The target is tubulin-specific chaperone A from leotiomyceta.

Target sequence: MPQPTPLAIATSSLQRLVKEEASYHSELEMQQKRIERLESAQPTINGEGGEEDAESEAERGNQEFLLKQESRMANADLPLSFSLRQRKALEETKAVFPRLRERIVEGMANLEALLASAPEGDPDVAKAREVIEQAKAATG

Starting nanobody, numbered sequentially along the chain: EVQLVESGGGLVQPGRSLTLSCAASGFYFDIYVSGWYRQAPGKQRELVAAIAPISTDYADSVKGRFTISRDNAKNSIYLQMNSLRPEDTALYYCAARRLFSSDYYWGQGTQVTVSS

In silico complex, binder last:
């Protein structure tokens, strides 16, 4: 197996960050839609006596299952309501994007520096330039 | 490739302190949920402390004694364990996942033994 060059390593690292950014955008959209569904489900906590149907009961059961899957910050005692926990998870997801952008910008700068000193004909140059363009699109 | 490498375990007397460290490669802690789990002999693995981009959380049994922290420049997390008790004896694992995933990456564990 050929040994990866610094250029190839930096290229792969930047590409992973770009893929992570796309994944977090997809997750953000899904989290927003989930919160919209939950907040439109007419909670009965305040005693308004909303009528429940089979879909509402299934959604509450599914919401309990999702709470255990998505909000696991600690084992056991979760004192927050399911809806509040989902909004806190959304805040955590939103907080990722400035950190991802900073790391992508750093990765582009590192990769551009490696390109400037790369020998002519380096087989990794074409991929590196491609990933830089992807990173620019992700941060534009 | 993702790796998590724990260190800092050992044998200590009750009431003493230890600091566990976990260094990551292949991903960044500051965009993941990460933390420490422990497993005592004959028991199920349990969450000890977790850290997310904004928040932290702890198991009730360690609140006030243990502190999780993250150093983004070193891409590492730490567990400061104070006022150690014999019941804290366990194999301690570093773990991490994306915020939207239940798939964890795990370290190999570091042993903490609290004994007279």
């Amino acid at each position: 197996m050929p040994q990866p060059t610094p250029l190839a390593i930096a290229t792969s690292s930047l590409q992973r960050l770009v893929k992570e950014e796309a994944s977090y955008h997809s997750e953000l959209e899904m989290q927003q839609k989930r919160i919209e569904r939950l907040e439109s489900a007419q909670p009965t906590i305040n005693g308004e006596g909303g009528e429940e149907d089979a879909e509402s009961e299934a959604e509450r059961g599914n919401q309990e299952f999702l709470l255990k899957q998505e909000s696991r910050m600690a084992n056991a005692d979760l004192p927050l309501s399911f809806s509040l926990r989902q909004r806190k998870a959304l805040e955590e997801t939103k907080a990722v994007f400035p950190r991802l952008r900073e790391r992508i910008v750093e990765g582009m700068a590192n990769l551009e520096a490696l390109l400037a000193s790369a020998p002519e004909g380096d087989p990794d140059v074409a991929k590196a330039r491609e990933v830089i363009e992807q990173a620019k699109a992700a941060t534009g | 490739e993702v790796q998590l490498v724990e260190s800092g375990g050992g044998l200590v007397q009750p009431g003493r302190s230890l600091t566990l460290s976990c260094a990551a490669s292949g991903f960044y802690f500051d965009i993941y949920v990460s933390g420490w789990y422990r497993q005592a002999p004959g028991k199920q693995r349990e969450l000890v402390a977790a850290i997310a981009p904004i928040s932290t959380d702890y198991a009730d049994s360690v609140k006030g004694r243990f502190t999780i922290s993250r150093d983004n420049a070193k891409n590492s997390i730490y567990l400061q364990m104070n006022s150690l008790r014999p019941e804290d004896t366990a194999l301690y694992y570093c773990a991490a996942r994306r915020l939207f995933s239940s798939d964890y990456y795990w370290g190999q564990g570091t042993q903490v033994t609290v004994s007279s």

All structures and outcomes here are computed rather than measured, so read every effect on binding as a prediction.

The first variant, D30R, changes a CDR1 aspartate that rests against target Arg99 and forms a salt bridge with target Arg103. It is predicted to be strongly deleterious. No reliable binding mode emerges, probably because reversing the charge turns attraction to these arginines into repulsion.

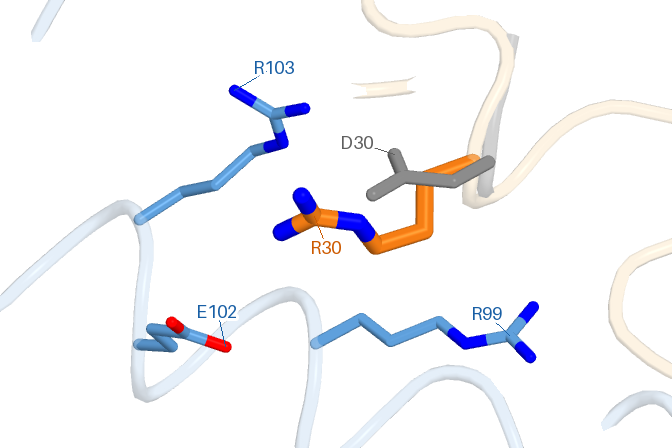
D30R overlaid on the earlier pose near target Arg99 and Arg103, with the old side chain gray, the new one orange and target residues blue. In every panel, a dashed line is a polar contact in that particular model; the discussion ignores those that don't recur across predictions.

P53H replaces a CDR2 proline that touches target Glu92 and Val96. The variant scores below the starting design. His53 makes a backbone hydrogen bond to target Glu92 and meets Ala95 and Val96, but the binder shifts, separating its Ile54 from target Ala95 and its Phe100 from target Ser23. The polar ring may fit poorly here.

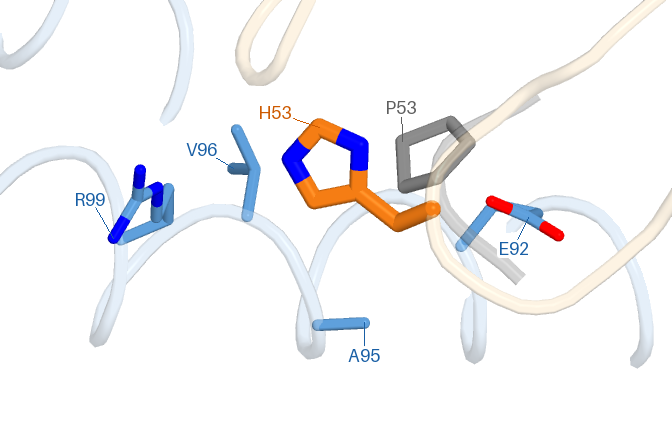
P53H beside target Glu92, Ala95 and Val96.

T56I/D57E/S102R alters two CDR2 residues and one in CDR3, none in stable contact with the target. The combination is predicted to be neutral and is not kept. Although the pose moves, the new side chains also find no lasting partner, which likely explains the result.

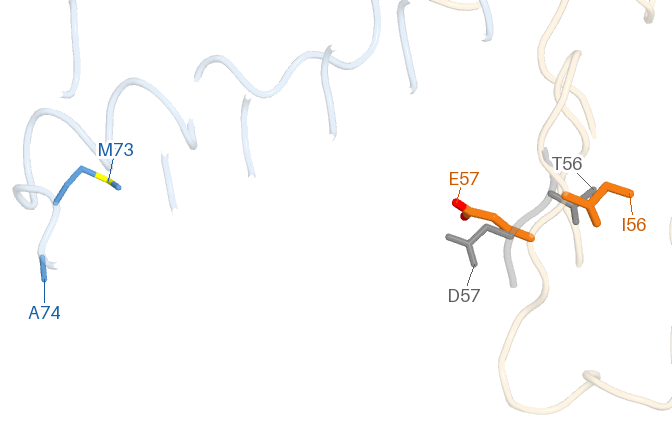
T56I and D57E with target Met73 and Ala74.

In A52F/I54L/F100L, binder Ala52 starts against target Glu92, Ile54 against target Glu91, Glu92 and Ala95, and CDR3 Phe100 against target Ser23, Tyr24 and Glu27. This variant scores about level with the start and is set aside. In a shifted pose, Phe52 adds target Met73, Leu54 preserves the isoleucine's contacts, and Leu100 trades target Ser23 and Tyr24 for Gln31. Gains and losses may cancel.

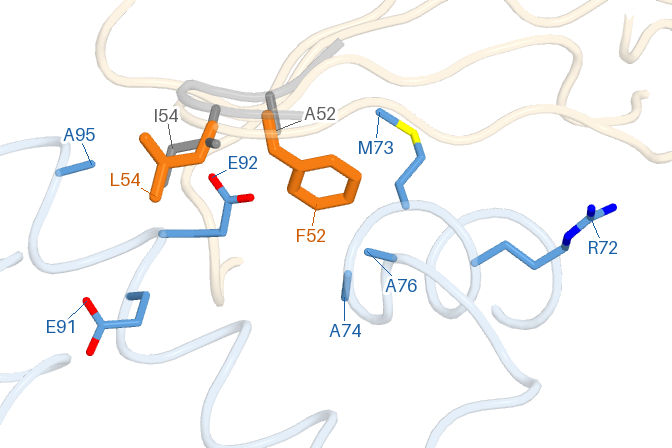
A52F and I54L near target Met73, Glu91, Glu92 and Ala95.

Y28F removes the hydroxyl from a CDR1 ring lying against target Leu17 and Arg103. It is expected to make little difference, so tyrosine stays. Phenylalanine keeps both contacts, suggesting that the ring does the work.

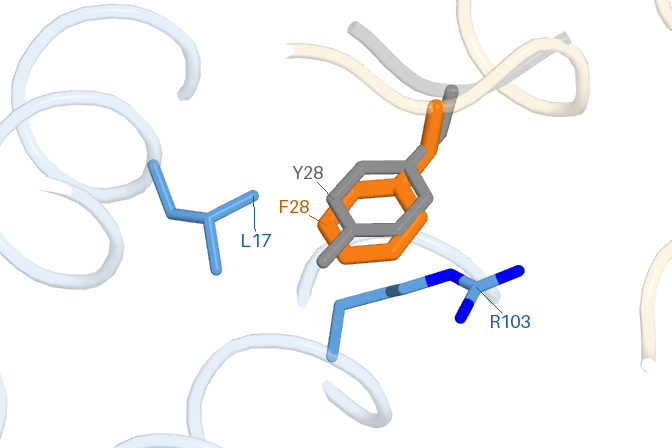
Y28F with target Leu17 and Arg103.

V33I enlarges a CDR1 residue that has no consistent target partner. The prediction is neutral, and valine is retained. The binder moves, but Ile33 still does not engage the target, so the extra carbon apparently adds little.

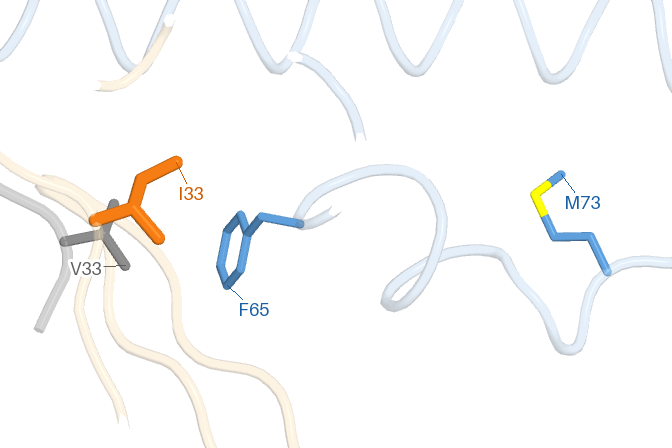
V33I with target Phe65 and Met73.

Y28R/S55A/L99R spans all three binder loops. Tyr28 touches target Leu17 and Arg103, Ser55 hydrogen-bonds to target Glu92 through backbone and side chain, and Leu99 contacts target Tyr24 and Glu92. The variant scores far below the start, and its placement becomes uncertain. Repulsion from target Arg103, the missing serine hydroxyl and lost leucine packing could each contribute.

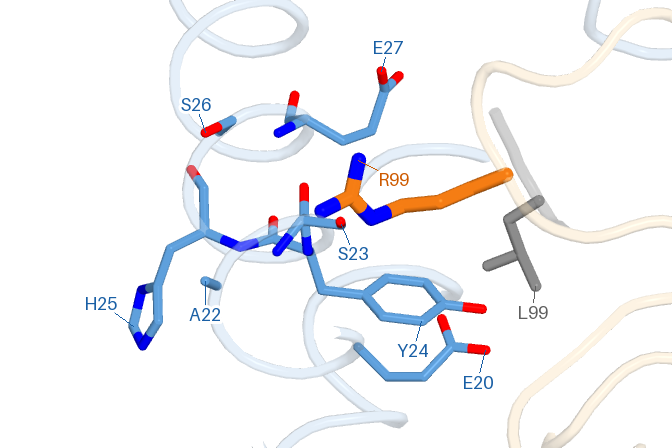
L99R superimposed on the earlier pose near target Ser23, Tyr24 and Glu27.

I31V/I54N/F100E includes CDR1 Ile31, which nestles against target Val96, Arg99 and Leu100 while its backbone bonds to target Tyr24. Binder Ile54 covers target Glu91, Glu92 and Ala95, and Phe100 covers target Ser23, Tyr24 and Glu27. Together the mutations are expected to hurt greatly. The pose shifts, with Val31 keeping its contacts and Asn54 exchanging its packing for a hydrogen bond to target Arg99. Glu100 bonds to target Glu27 and Gln31 and forms a salt bridge with target Arg34. These polar links apparently fail to repay the lost nonpolar contact.

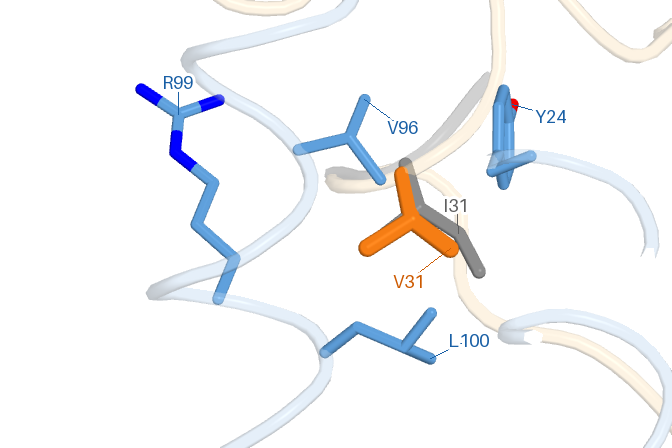
I31V among target Tyr24, Val96, Arg99 and Leu100.

I54N alone isolates one of those mutations, at the isoleucine touching target Glu91, Glu92 and Ala95. It is predicted to be deleterious, though less so than the triple. The binder shifts, and Asn54 holds only the backbone bond to target Glu92, suggesting that this position needs a sizable nonpolar side chain.

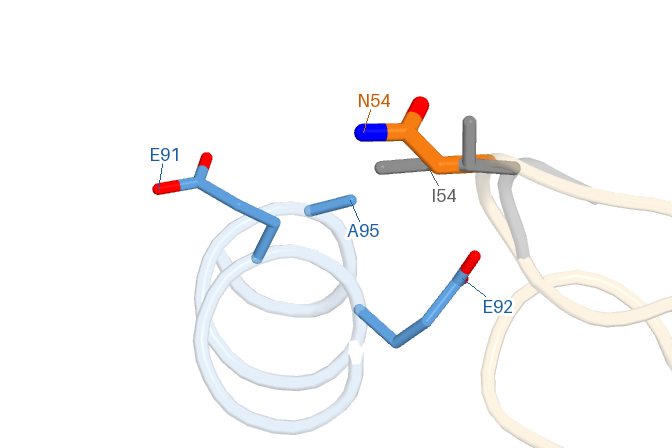
I54N beside target Glu91, Glu92 and Ala95.

I31L/I54S/R98F changes the same two isoleucines, which lie along the target helix from Glu91 to Leu100, plus CDR3 Arg98, the salt-bridge partner of target Glu20. It scores far below the starting design. In the altered pose, Leu31 loses target Val96, Ser54 swaps packing for another hydrogen bond to target Glu92, and Phe98 lies against target Glu20, Ser23 and Tyr24. Poorer packing at 31 and 54 is a plausible cause, though neither is isolated.

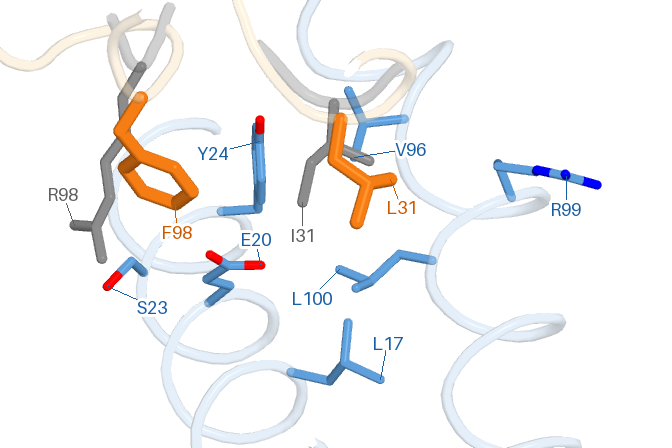
I31L and R98F with target Glu20, Ser23, Tyr24, Val96 and Leu100.

A52G/P53V/I54T rewrites a CDR2 stretch that contacts target Glu91, Glu92, Ala95 and Val96. The set is expected to hurt. Gly52 only grazes target Glu92, Val53 gains a backbone bond to it and touches target Ala95 instead of Val96, and Thr54 replaces its packing with a hydrogen bond to target Glu92. The loop probably buries too little nonpolar surface.

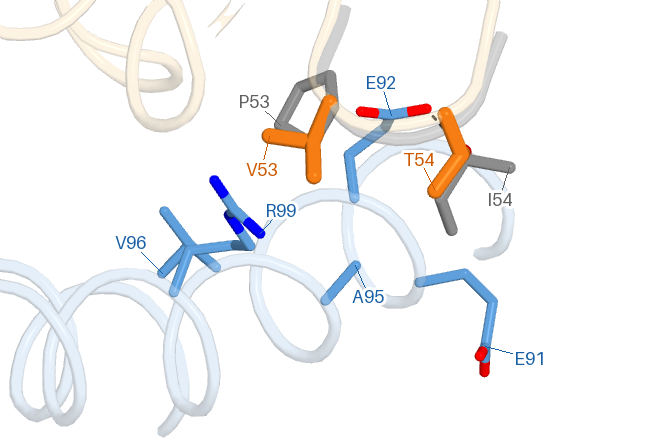
P53V and I54T near target Glu92, Ala95 and Val96.

S102F places a ring at a CDR3 position with no stable target contact. It is predicted to be neutral, leaving the start as the best design so far. Phe102 reaches target Glu70, but this peripheral contact seems to be worth little.

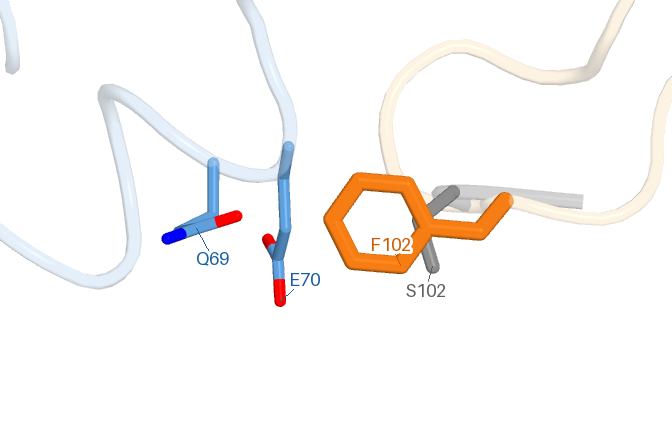
S102F with target Gln69 and Glu70.

A59N/R98F/F100D changes CDR2 Ala59, which has no steady partner, along with Arg98, paired with target Glu20, and Phe100, set against target Ser23, Tyr24 and Glu27. The variant scores above the start, and all three mutations are carried forward. Phe98 covers target Glu20, Ser23 and Tyr24, while Asn59 and Asp100 make no lasting contact. As the binder resettles, its Ile31 gains target Glu20, Tyr32 bonds to target Arg16, and Leu99 trades target Glu92 for Ser23. Moving the ring from 100 to 98 may seat the loops better, but R98F also appeared in a strongly deleterious variant and cannot take sole credit.

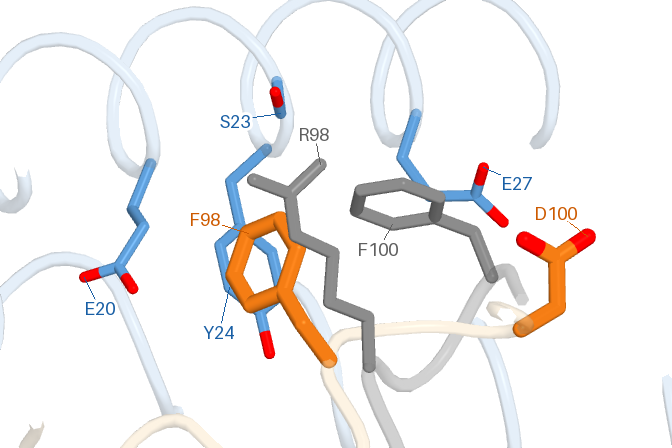
R98F and F100D beside target Glu20, Ser23, Tyr24 and Glu27.

G26M/D30Q/Y32E alters CDR1 of this new design. Its Gly26 backbone bonds to target Arg16, Asp30 engages target Arg99 and Arg103, and Tyr32 hydrogen-bonds to target Arg16 and Glu20. Relative to the best design so far, the mutations are predicted to be highly deleterious. No dependable pose remains. Likely causes include losing the Asp30 salt bridge and placing a negative charge beside target Glu20, and methionine may also strain the loop.

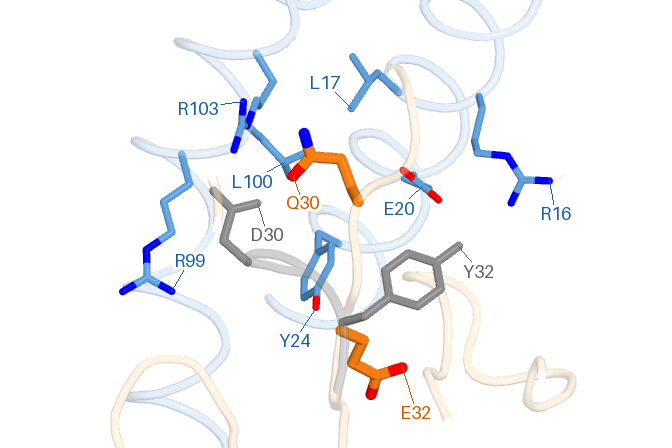
D30Q and Y32E overlaid on the earlier pose near target Arg16, Glu20, Arg99 and Arg103.

P53I replaces the CDR2 proline, which now touches target Val96 and makes a backbone bond to target Arg99. The mutation is expected to help and is kept. Ile53 lies against target Glu92, Ala95, Val96 and Arg99, and its backbone bonds to both Glu92 and Arg99. It probably fills this patch better than polar histidine or shorter valine, although those were tried on the starting design, valine with other mutations.

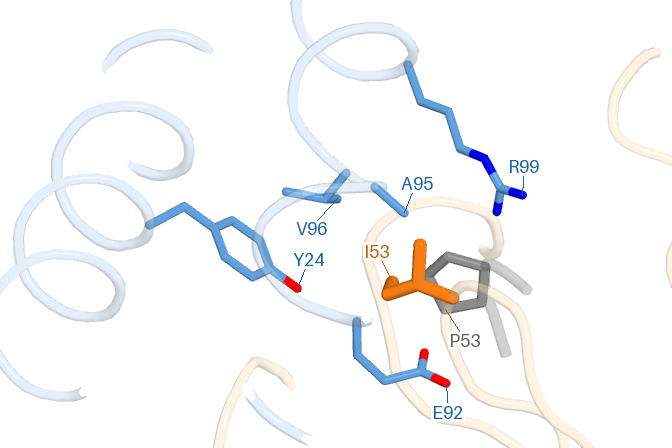
P53I among target Glu92, Ala95, Val96 and Arg99.

The best design overall carries P53I/A59N/R98F/F100D, has a confidently modelled interface and scores far above the start: EVQLVESGGGLVQPGRSLTLSCAASGFYFDIYVSGWYRQAPGKQRELVAAIAIISTDYNDSVKGRFTISRDNAKNSIYLQMNSLRPEDTALYYCAARFLDSSDYYWGQGTQVTVSS

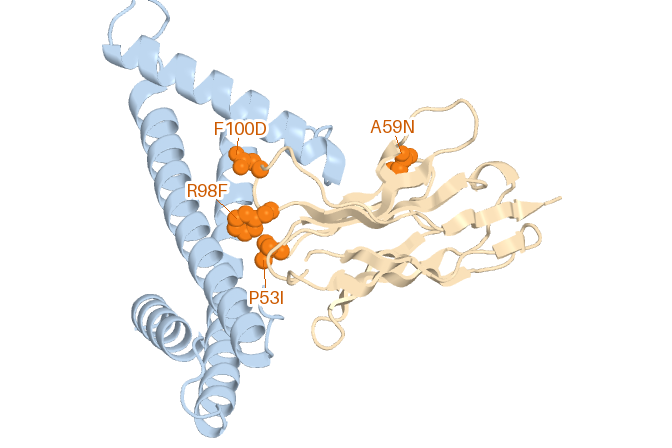
The final complex, with the target pale blue, the binder pale orange and the mutated side chains as orange spheres.

Against this target, the predictions favor nonpolar side chains laid along the helices and flanked by specific polar bonds. In CDR1, that means an aromatic ring at 28, Asp30 facing target Arg103, Ile31 against target Val96 and Leu100, and Tyr32 bonding to target Arg16 and Glu20. In CDR2, they favor isoleucine at 53 and a large aliphatic residue at 54, with Ser55 bonding to target Glu92. In CDR3, the preferred combination puts Phe98 and Leu99 over target Ser23 and Tyr24. The predictions argue against positive charge near target Arg99 and Arg103, histidine at binder position 53, and polar residues at 54, even when these add a hydrogen bond.